# Nanobody design against a YlbF family regulator

The target is a YlbF family regulator from Eubacterium cellulosolvens.

Target sequence: MDEVTVKLQELINAMKKSEDYVRYRELEAKLNNDPEMRQRIDQYRQRVFDMQQADRDLFEETDYVLHEFNTLLTEQTASDFLDAEGAVCRMIQRVVDAINREVDVKIPRV

Starting nanobody, numbered sequentially along the chain: EVQLVESGGGLVQAGGFLRLSCELRGSTSSTPYMAWFRQAPGKEREFVAGMLTGALYGEFVKGRFTISRDNAKSTVYLQMSSLKPEDTAIYFCARAGLGLGLRDEDNYAYWGRGTQVTVSS

Predicted complex (target, then binder):
């Protein structure tokens, strides 16, 4: 393996050992034992995605969706999982942003 | 224009209590989701409590704080008891925007200016 590949593997391993990733995987494993809750989480995630595509007042629709899913969103495991997912996504985004910022490619001029 | 106005902060001795209020102004929603966060000097902002039909609390709360709502006044309250010096912070009211986790500050669209709570030993 070349040096870039070796260091990439070290970075991946460090990310997998991070507190945020370990917590996310523990909570994911809990959800594997509760497929009904996992399905409800996926329904909520889909509804949030659909709202991002809508061309209307997000605050009224946001409040409606949050009240529709109130029981799910105040359940401890679901709340913990959604927070942990967010933390992992932010960690990944920080890594991607750092790479893009520091290892850029000049666009040729014609 | 949406505004969040906190009140009720102040100086209190350890073991004491305070009631914070947050009024939502300029909103057309009848039941907005609102939450409390706090920030001590030099620390990151952390989730304290949120109010849907039910309530969600930060782990450090451990039954000491209670969130409640008065929809007729568009106001959310945080009843704080058994206060500790570690609770000293600026307490912010926030209104949810689009996002997945409700304890994540990045998912809140509007923020008040905050109200100072100081707990002396």
């Amino acid at each position: 393996m070349d040096e870039v590949t070796v260091k990439l593997q070290e970075l991946i391993n460090a990310m997998k050992k991070s507190e945020d990733y370990v917590r996310y995987r523990e909570l994911e494993a809990k959800l594997n034992n509760d497929p009904e809750m996992r399905q409800r989480i996926d329904q909520y995630r889909q509804r949030v995605f659909d709202m991002q595509q809508a061309d209307r007042d997000l605050f009224e629709e946001t409040d409606y969706v949050l009240h529709e899913f109130n029981t799910l969103l105040t359940e401890q495991t679901a709340s913990d999982f959604l927070d942990a997912e967010g933390a992992v996504c932010r960690m990944i985004q920080r890594v991607v942003d750092a790479i893009n910022r520091e290892v850029d490619v000049k666009i040729p001029r014609v | 224009e949406v505004q969040l106005v906190e009140s009720g902060g102040g100086l209190v001795q350890a073991g004491g209590f305070l009631r914070l209020s947050c009024e939502l102004r300029g909103s057309t929603s009848s039941t907005p989701y609102m939450a409390w966060f706090r920030q001590a000097p030099g620390k990151e902002r952390e989730f304290v409590a949120g109010m849907l039909t039910g309530a969600l609390y930060g782990e450090f709360v451990k039954g000491r704080f209670t969130i409640s709502r008065d929809n007729a006044k568009s106001t959310v309250y945080l009843q704080m008891s058994s206060l500790k010096p570690e609770d000293t912070a600026i307490y912010f009211c926030a209104r949810a925007g689009l996002g997945l986790g409700l304890r994540d500050e990045d998912n809140y669209a509007y923020w008040g200016r905050g109200t100072q709570v100081t707990v002396s030993s």

All structures and binding effects described here are computed, not measured.

## CDR3 and its neighboring loops

The first mutant is G97Q/L100R, with the starting nanobody as the reference. Binder G97 grazes target T62, and L100 packs against target Y44, R45 and V48. In the prediction, the pair appears to impair binding. Q97 adds little, while R100 leaves the leucine's site for target G86, near the like-charged R90. Binder T31 also loses target H67. Lost packing and charge repulsion are plausible causes, though neither substitution is tested alone.

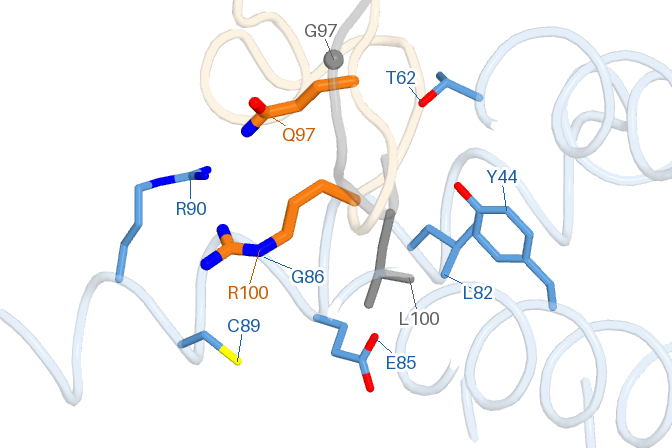
G97Q/L100R near target Y44, T62, G86 and R90, with old side chains in gray, new ones in orange and target residues in blue. These views use one predicted model apiece and draw its polar contacts as dashes; the text goes by what most predictions agree on, which may be fewer bonds.

D106E lengthens a CDR3 side chain that only brushes target R90. It likely makes the binder neither tighter nor looser in the model, and is not kept. E106 packs against R90 but forms no salt bridge, which may explain why the extra reach brings nothing.

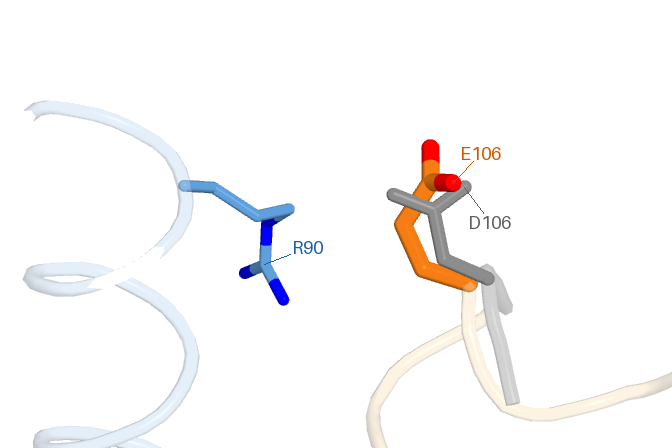
D106E beside target R90.

L52Y/L100M changes the CDR2 leucine resting on target L66 and N70, and the CDR3 leucine on target Y44, R45 and V48. If it goes ahead, the reference is expected to be by far the better binder. The mutant has no reliable placement on the target, so its contacts cannot explain the result. Tyrosine may be too bulky, or flexible methionine may fit less well than branched leucine.

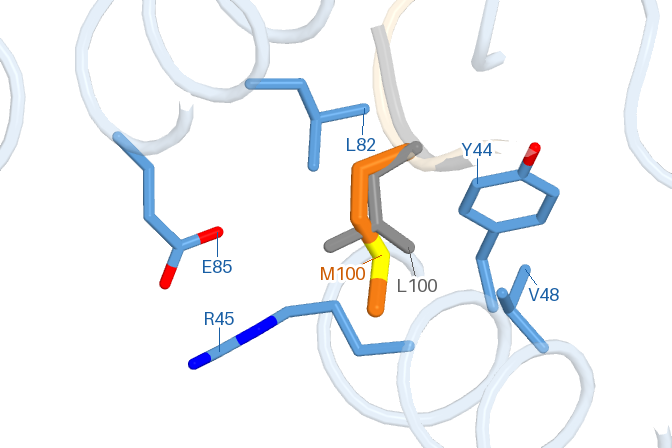
L100M with target Y44, R45, V48, L82 and E85.

Next is Y33L/G101L. Binder Y33 packs on target L66 and has a backbone hydrogen bond with target D63, while G101 lies lightly against target L82 and D83. The resulting binder is predicted to be much looser than the reference. Its binding arrangement is uncertain, and the loss cannot be traced to either substitution.

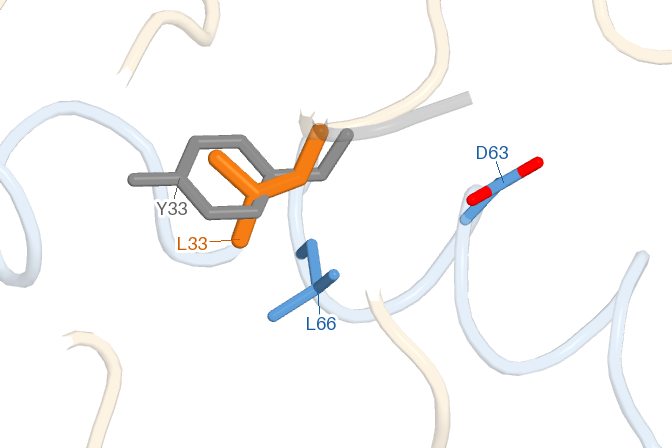
Y33L near target D63 and L66.

L102F/R103H alters adjacent CDR3 residues. L102 sits on target L66 and L73, and R103 hydrogen-bonds to target S79 and forms salt bridges with D80 and D83. The pair appears to weaken predicted binding, although the model finds no trustworthy complex. Histidine, shorter and mostly neutral, is probably a poor stand-in for arginine beside these aspartates, and the phenylalanine may also crowd its site.

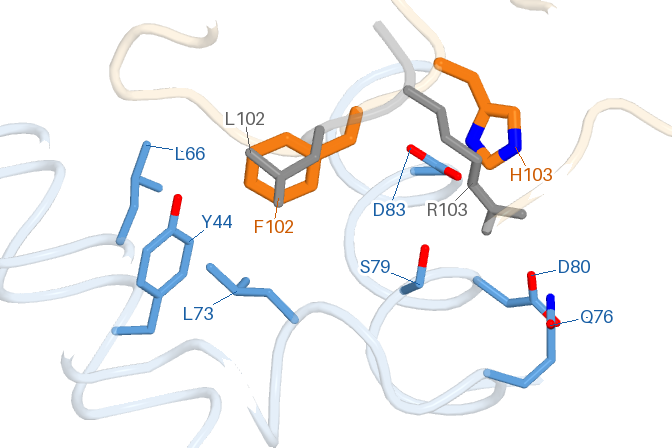
L102F/R103H among target L66, L73, S79, D80 and D83.

## Around target M51 and F59

L98K puts a charge in place of the CDR3 leucine that packs on target M51 and Q52. The modelled binder is likely about as tight as the reference, which stays unchanged. K98 retains that packing and hydrogen-bonds to the backbone of target M51, A54 and R56. These bonds may just repay the cost of drawing a charged group out of water.

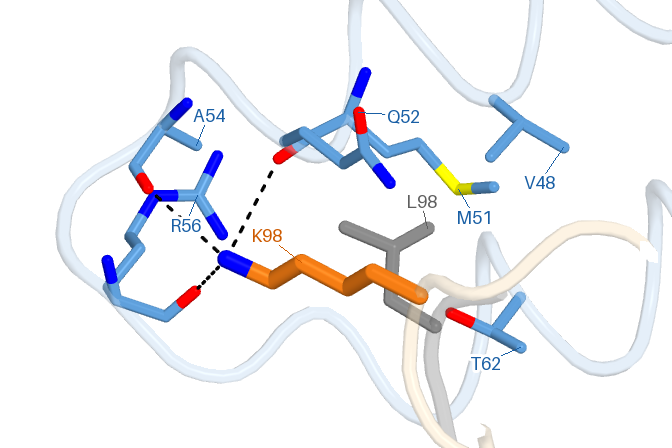
L98K with target M51, Q52, A54 and R56.

Y110H swaps the CDR3 ring that lies against target F59. With this substitution, the reference is predicted to be outperformed, and the mutant takes its place. H110 still packs on F59. In CDR1, S29 moves from target D63 to E60, S30 takes up D63, and T31 loses some contact with target H67. The smaller ring may let the loops settle differently, but the contacts give no clear cause.

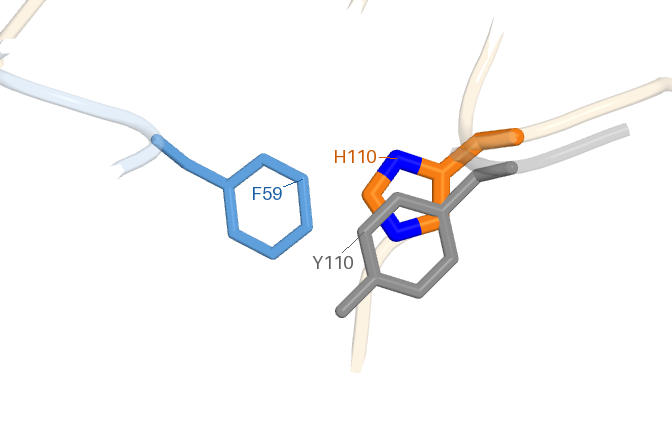
Y110H against target F59.

L98K is now evaluated on the Y110H reference, where L98 packs on target V48, M51 and Q52. The computed result is a looser binder. K98 bonds to the backbone of target M51 and R56, but of the leucine's packing it keeps only Q52, and binder S30 lets go of target D63. Lysine seems to give up more nonpolar contact in this background, so its earlier neutral result does not transfer.

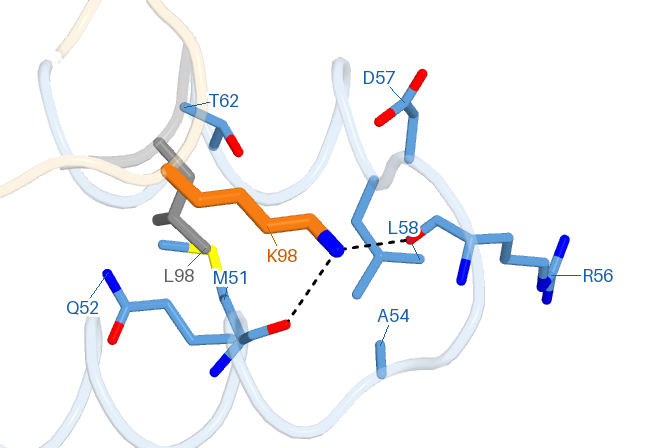
L98K with target M51, Q52, R56 and T62.

## The polar contacts of CDR3

A55G/R103G removes a CDR2 methyl group that skims target T74, along with the arginine that engages target S79, D80 and D83. Predicted binding appears to suffer greatly. G55 makes no lasting contact, and G103 keeps only a backbone hydrogen bond with D83. The missing salt bridges are the likeliest cause, though added glycines can also make loops floppier.

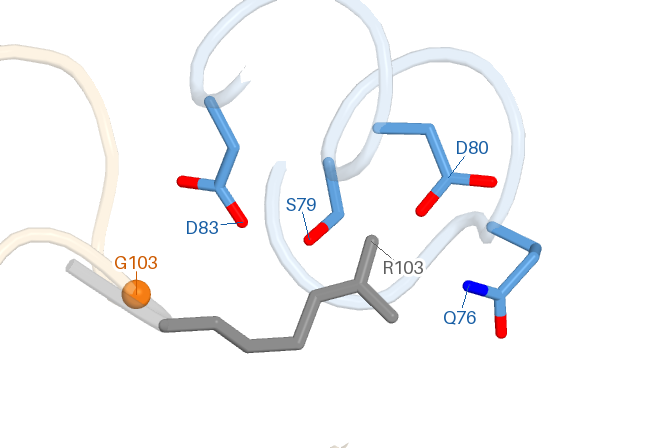
R103G near target Q76, S79, D80 and D83.

L102A/D104S shortens the residues on either side of binder R103. L102 packs on target L73 and has a backbone bond with target D83, and D104 forms a salt bridge with target R90. By prediction, the pair likely leaves the binder far looser. A102 keeps the backbone bond but no longer reaches L73, and S104 offers R90 an uncharged hydrogen bond. Lost nonpolar contact and lost charge pairing could both contribute.

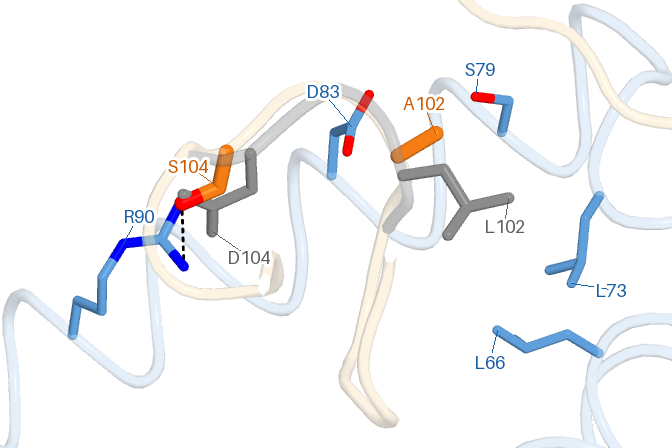
L102A/D104S with target L66, L73, D83 and R90.

## CDR2 along target L66 to T74

L52N/G54N places two amides in CDR2. In the reference, L52 packs on target H67 and N70, and G54 has only faint contact with target N70 and T74. If the pair is adopted, the reference is expected to be surpassed, and this mutant becomes the new reference. N52 keeps the packing and hydrogen-bonds to N70 and the backbone of target L66. N54 bonds to N70 and packs on T74, while binder T53 gains a bond to H67. Small amides seem to suit this polar stretch of helix, though their separate shares are unknown.

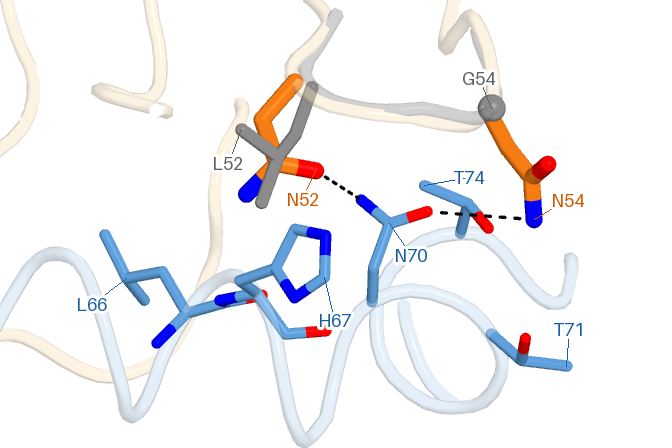
L52N/G54N along target L66, H67, N70 and T74.

T53V replaces the hydroxyl of the threonine that bonds to target H67 with a methyl. The resulting binder is modelled as about equal to the reference, so T53 stays. V53 packs on target H67 and N70, and binder N52 loses its contact with H67. Packing by a similarly shaped side chain apparently makes up for the hydrogen bond.

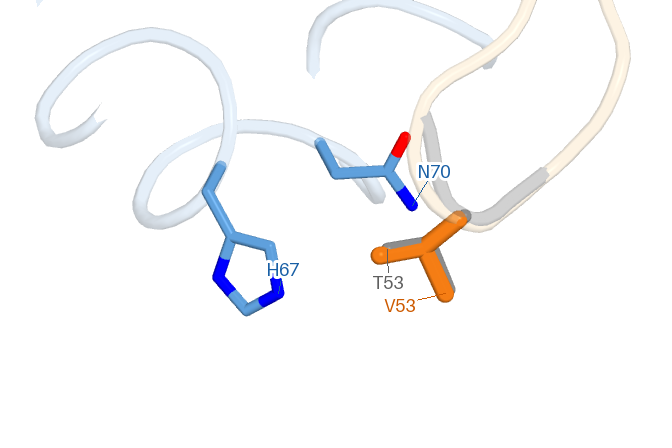
T53V beside target H67 and N70.

## Both sides of the CDR3 tip, with CDR1 and CDR2

L98R changes the leucine that now contacts target V48, M51, Q52 and T62. It appears to reduce predicted binding. R98 loses this packing and makes only a backbone hydrogen bond with Q52. Together with the lysine mutants, this suggests that a long cation helps little here and does harm when nonpolar contact goes with it.

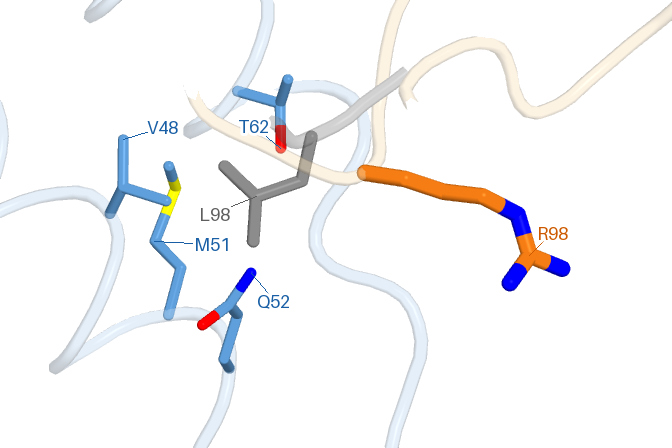
L98R with target V48, M51, Q52 and T62.

N54G/L102N takes away the CDR2 amide that bonds to target N70 and packs on T74, and puts one in place of the leucine on target L73. The computed binder is likely much looser, with no dependable position on the target. Earlier references bind in the model with glycine at 54, so suspicion falls more on a polar residue facing L73, although the two effects are not separated.

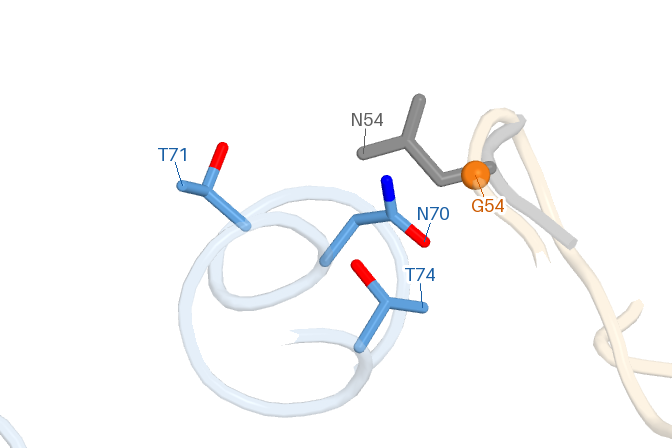
N54G near target N70, T71 and T74.

In N52W/H110I, the outgoing asparagine bonds to target L66 and N70 and packs on H67 and N70, while the outgoing histidine rests on target F59. Should this pair go ahead, the reference is predicted to remain much the stronger binder. W52 keeps the packing without the hydrogen bonds, and binder T31 and T53 both lose H67. I110 still touches F59. A bulky ring at 52 may disrupt the polar network, consistent with the L52Y-containing mutant, but the isoleucine could share the blame.

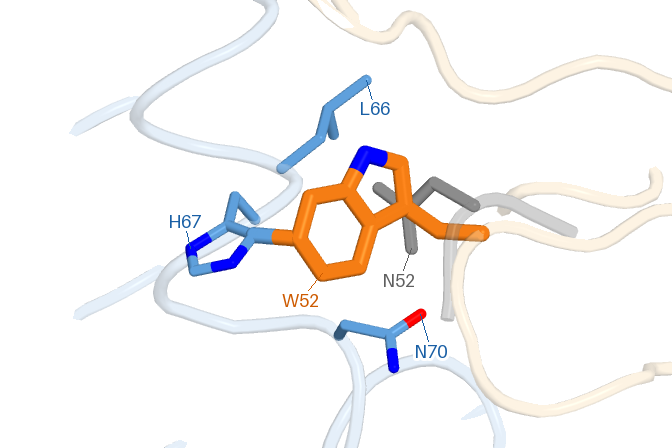
N52W with target L66, H67 and N70.

L100Y/L102V alters both leucines at the CDR3 tip. L100 packs on target R45, V48, L82 and E85, and L102 on target L73. The resulting binder is predicted to be looser than the reference. Y100 keeps most of its predecessor's packing and adds a backbone bond with target Y44, whereas V102 hardly reaches target L66 or L73. The shorter valine is therefore the more likely source of the loss.

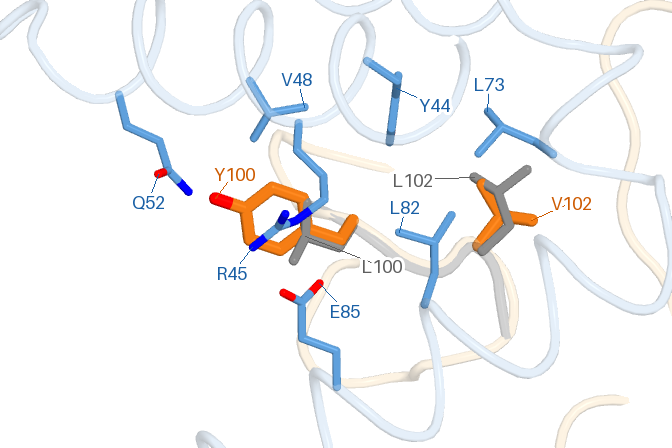
L100Y/L102V among target Y44, R45, V48, L73 and L82.

Y33F/G101Y removes a hydroxyl in CDR1 and adds a ring in CDR3. Binder Y33 only grazes target D63, L66 and N70, as G101 does target L82 and D83. The pair appears to improve predicted binding and is carried forward. F33 remains at the margin of L66. Y101 packs on target L82, E85 and G86 and hydrogen-bonds to E85, taking over contacts from binder L100, while binder S30 regains target D63. The tyrosine probably drives the gain by covering surface that glycine cannot, though it is not tested alone. The poor Y33L/G101L result suggests that added bulk at 101 is not sufficient, or that position 33 needs its ring.

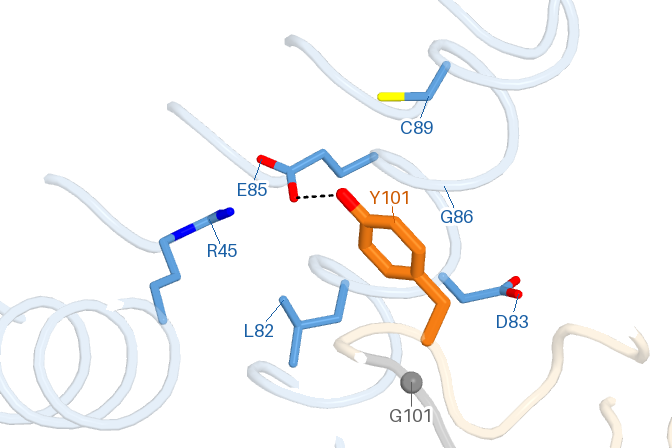
G101Y with target L82, D83, E85 and G86.

## The whole interface

The best design overall combines Y33F/L52N/G54N/G101Y/Y110H. It is predicted to bind far better than the starting nanobody, and its modelled interface is a confident one.

Final sequence: EVQLVESGGGLVQAGGFLRLSCELRGSTSSTPFMAWFRQAPGKEREFVAGMNTNALYGEFVKGRFTISRDNAKSTVYLQMSSLKPEDTAIYFCARAGLGLYLRDEDNYAHWGRGTQVTVSS

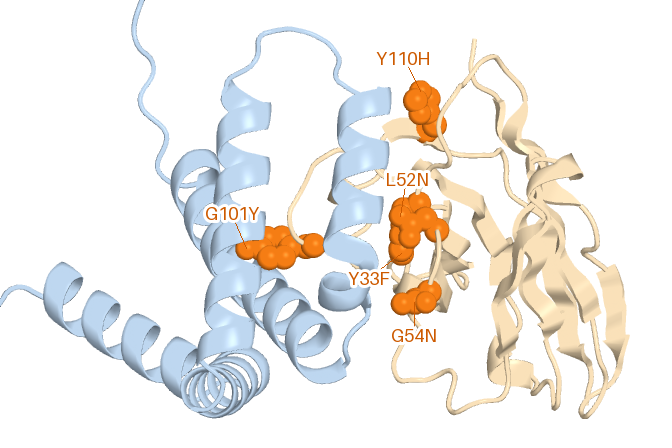
The final complex, with the target in pale blue, the binder in pale orange and side chains that differ from the start as orange spheres.

The predictions favor a CDR3 tip rich in nonpolar side chains: L98 on target V48, M51, Q52 and T62, L100 on target Y44, R45 and V48, and L102 on target L73. Between them, Y101 offers both a ring and a hydroxyl to the target surface around L82 and E85. Complementary charges flank this packing, with binder R103 at target D80 and D83, D104 at target R90, and R95 at target D63.

Along target L66 to T74, the predictions favor small hydrogen-bonding amides at binder positions 52 and 54, with threonine or valine at 53. Histidine is preferred to tyrosine at 110, against target F59, and the small hydroxyl residues of CDR1 meet target E60, D63 and H67.

The predictions argue against long cations at binder positions 98 and 100, large rings at 52, replacing L102, and giving up the charges at 103 and 104. Apart from position 98, these cautions rest on paired substitutions and are less certain for any single residue.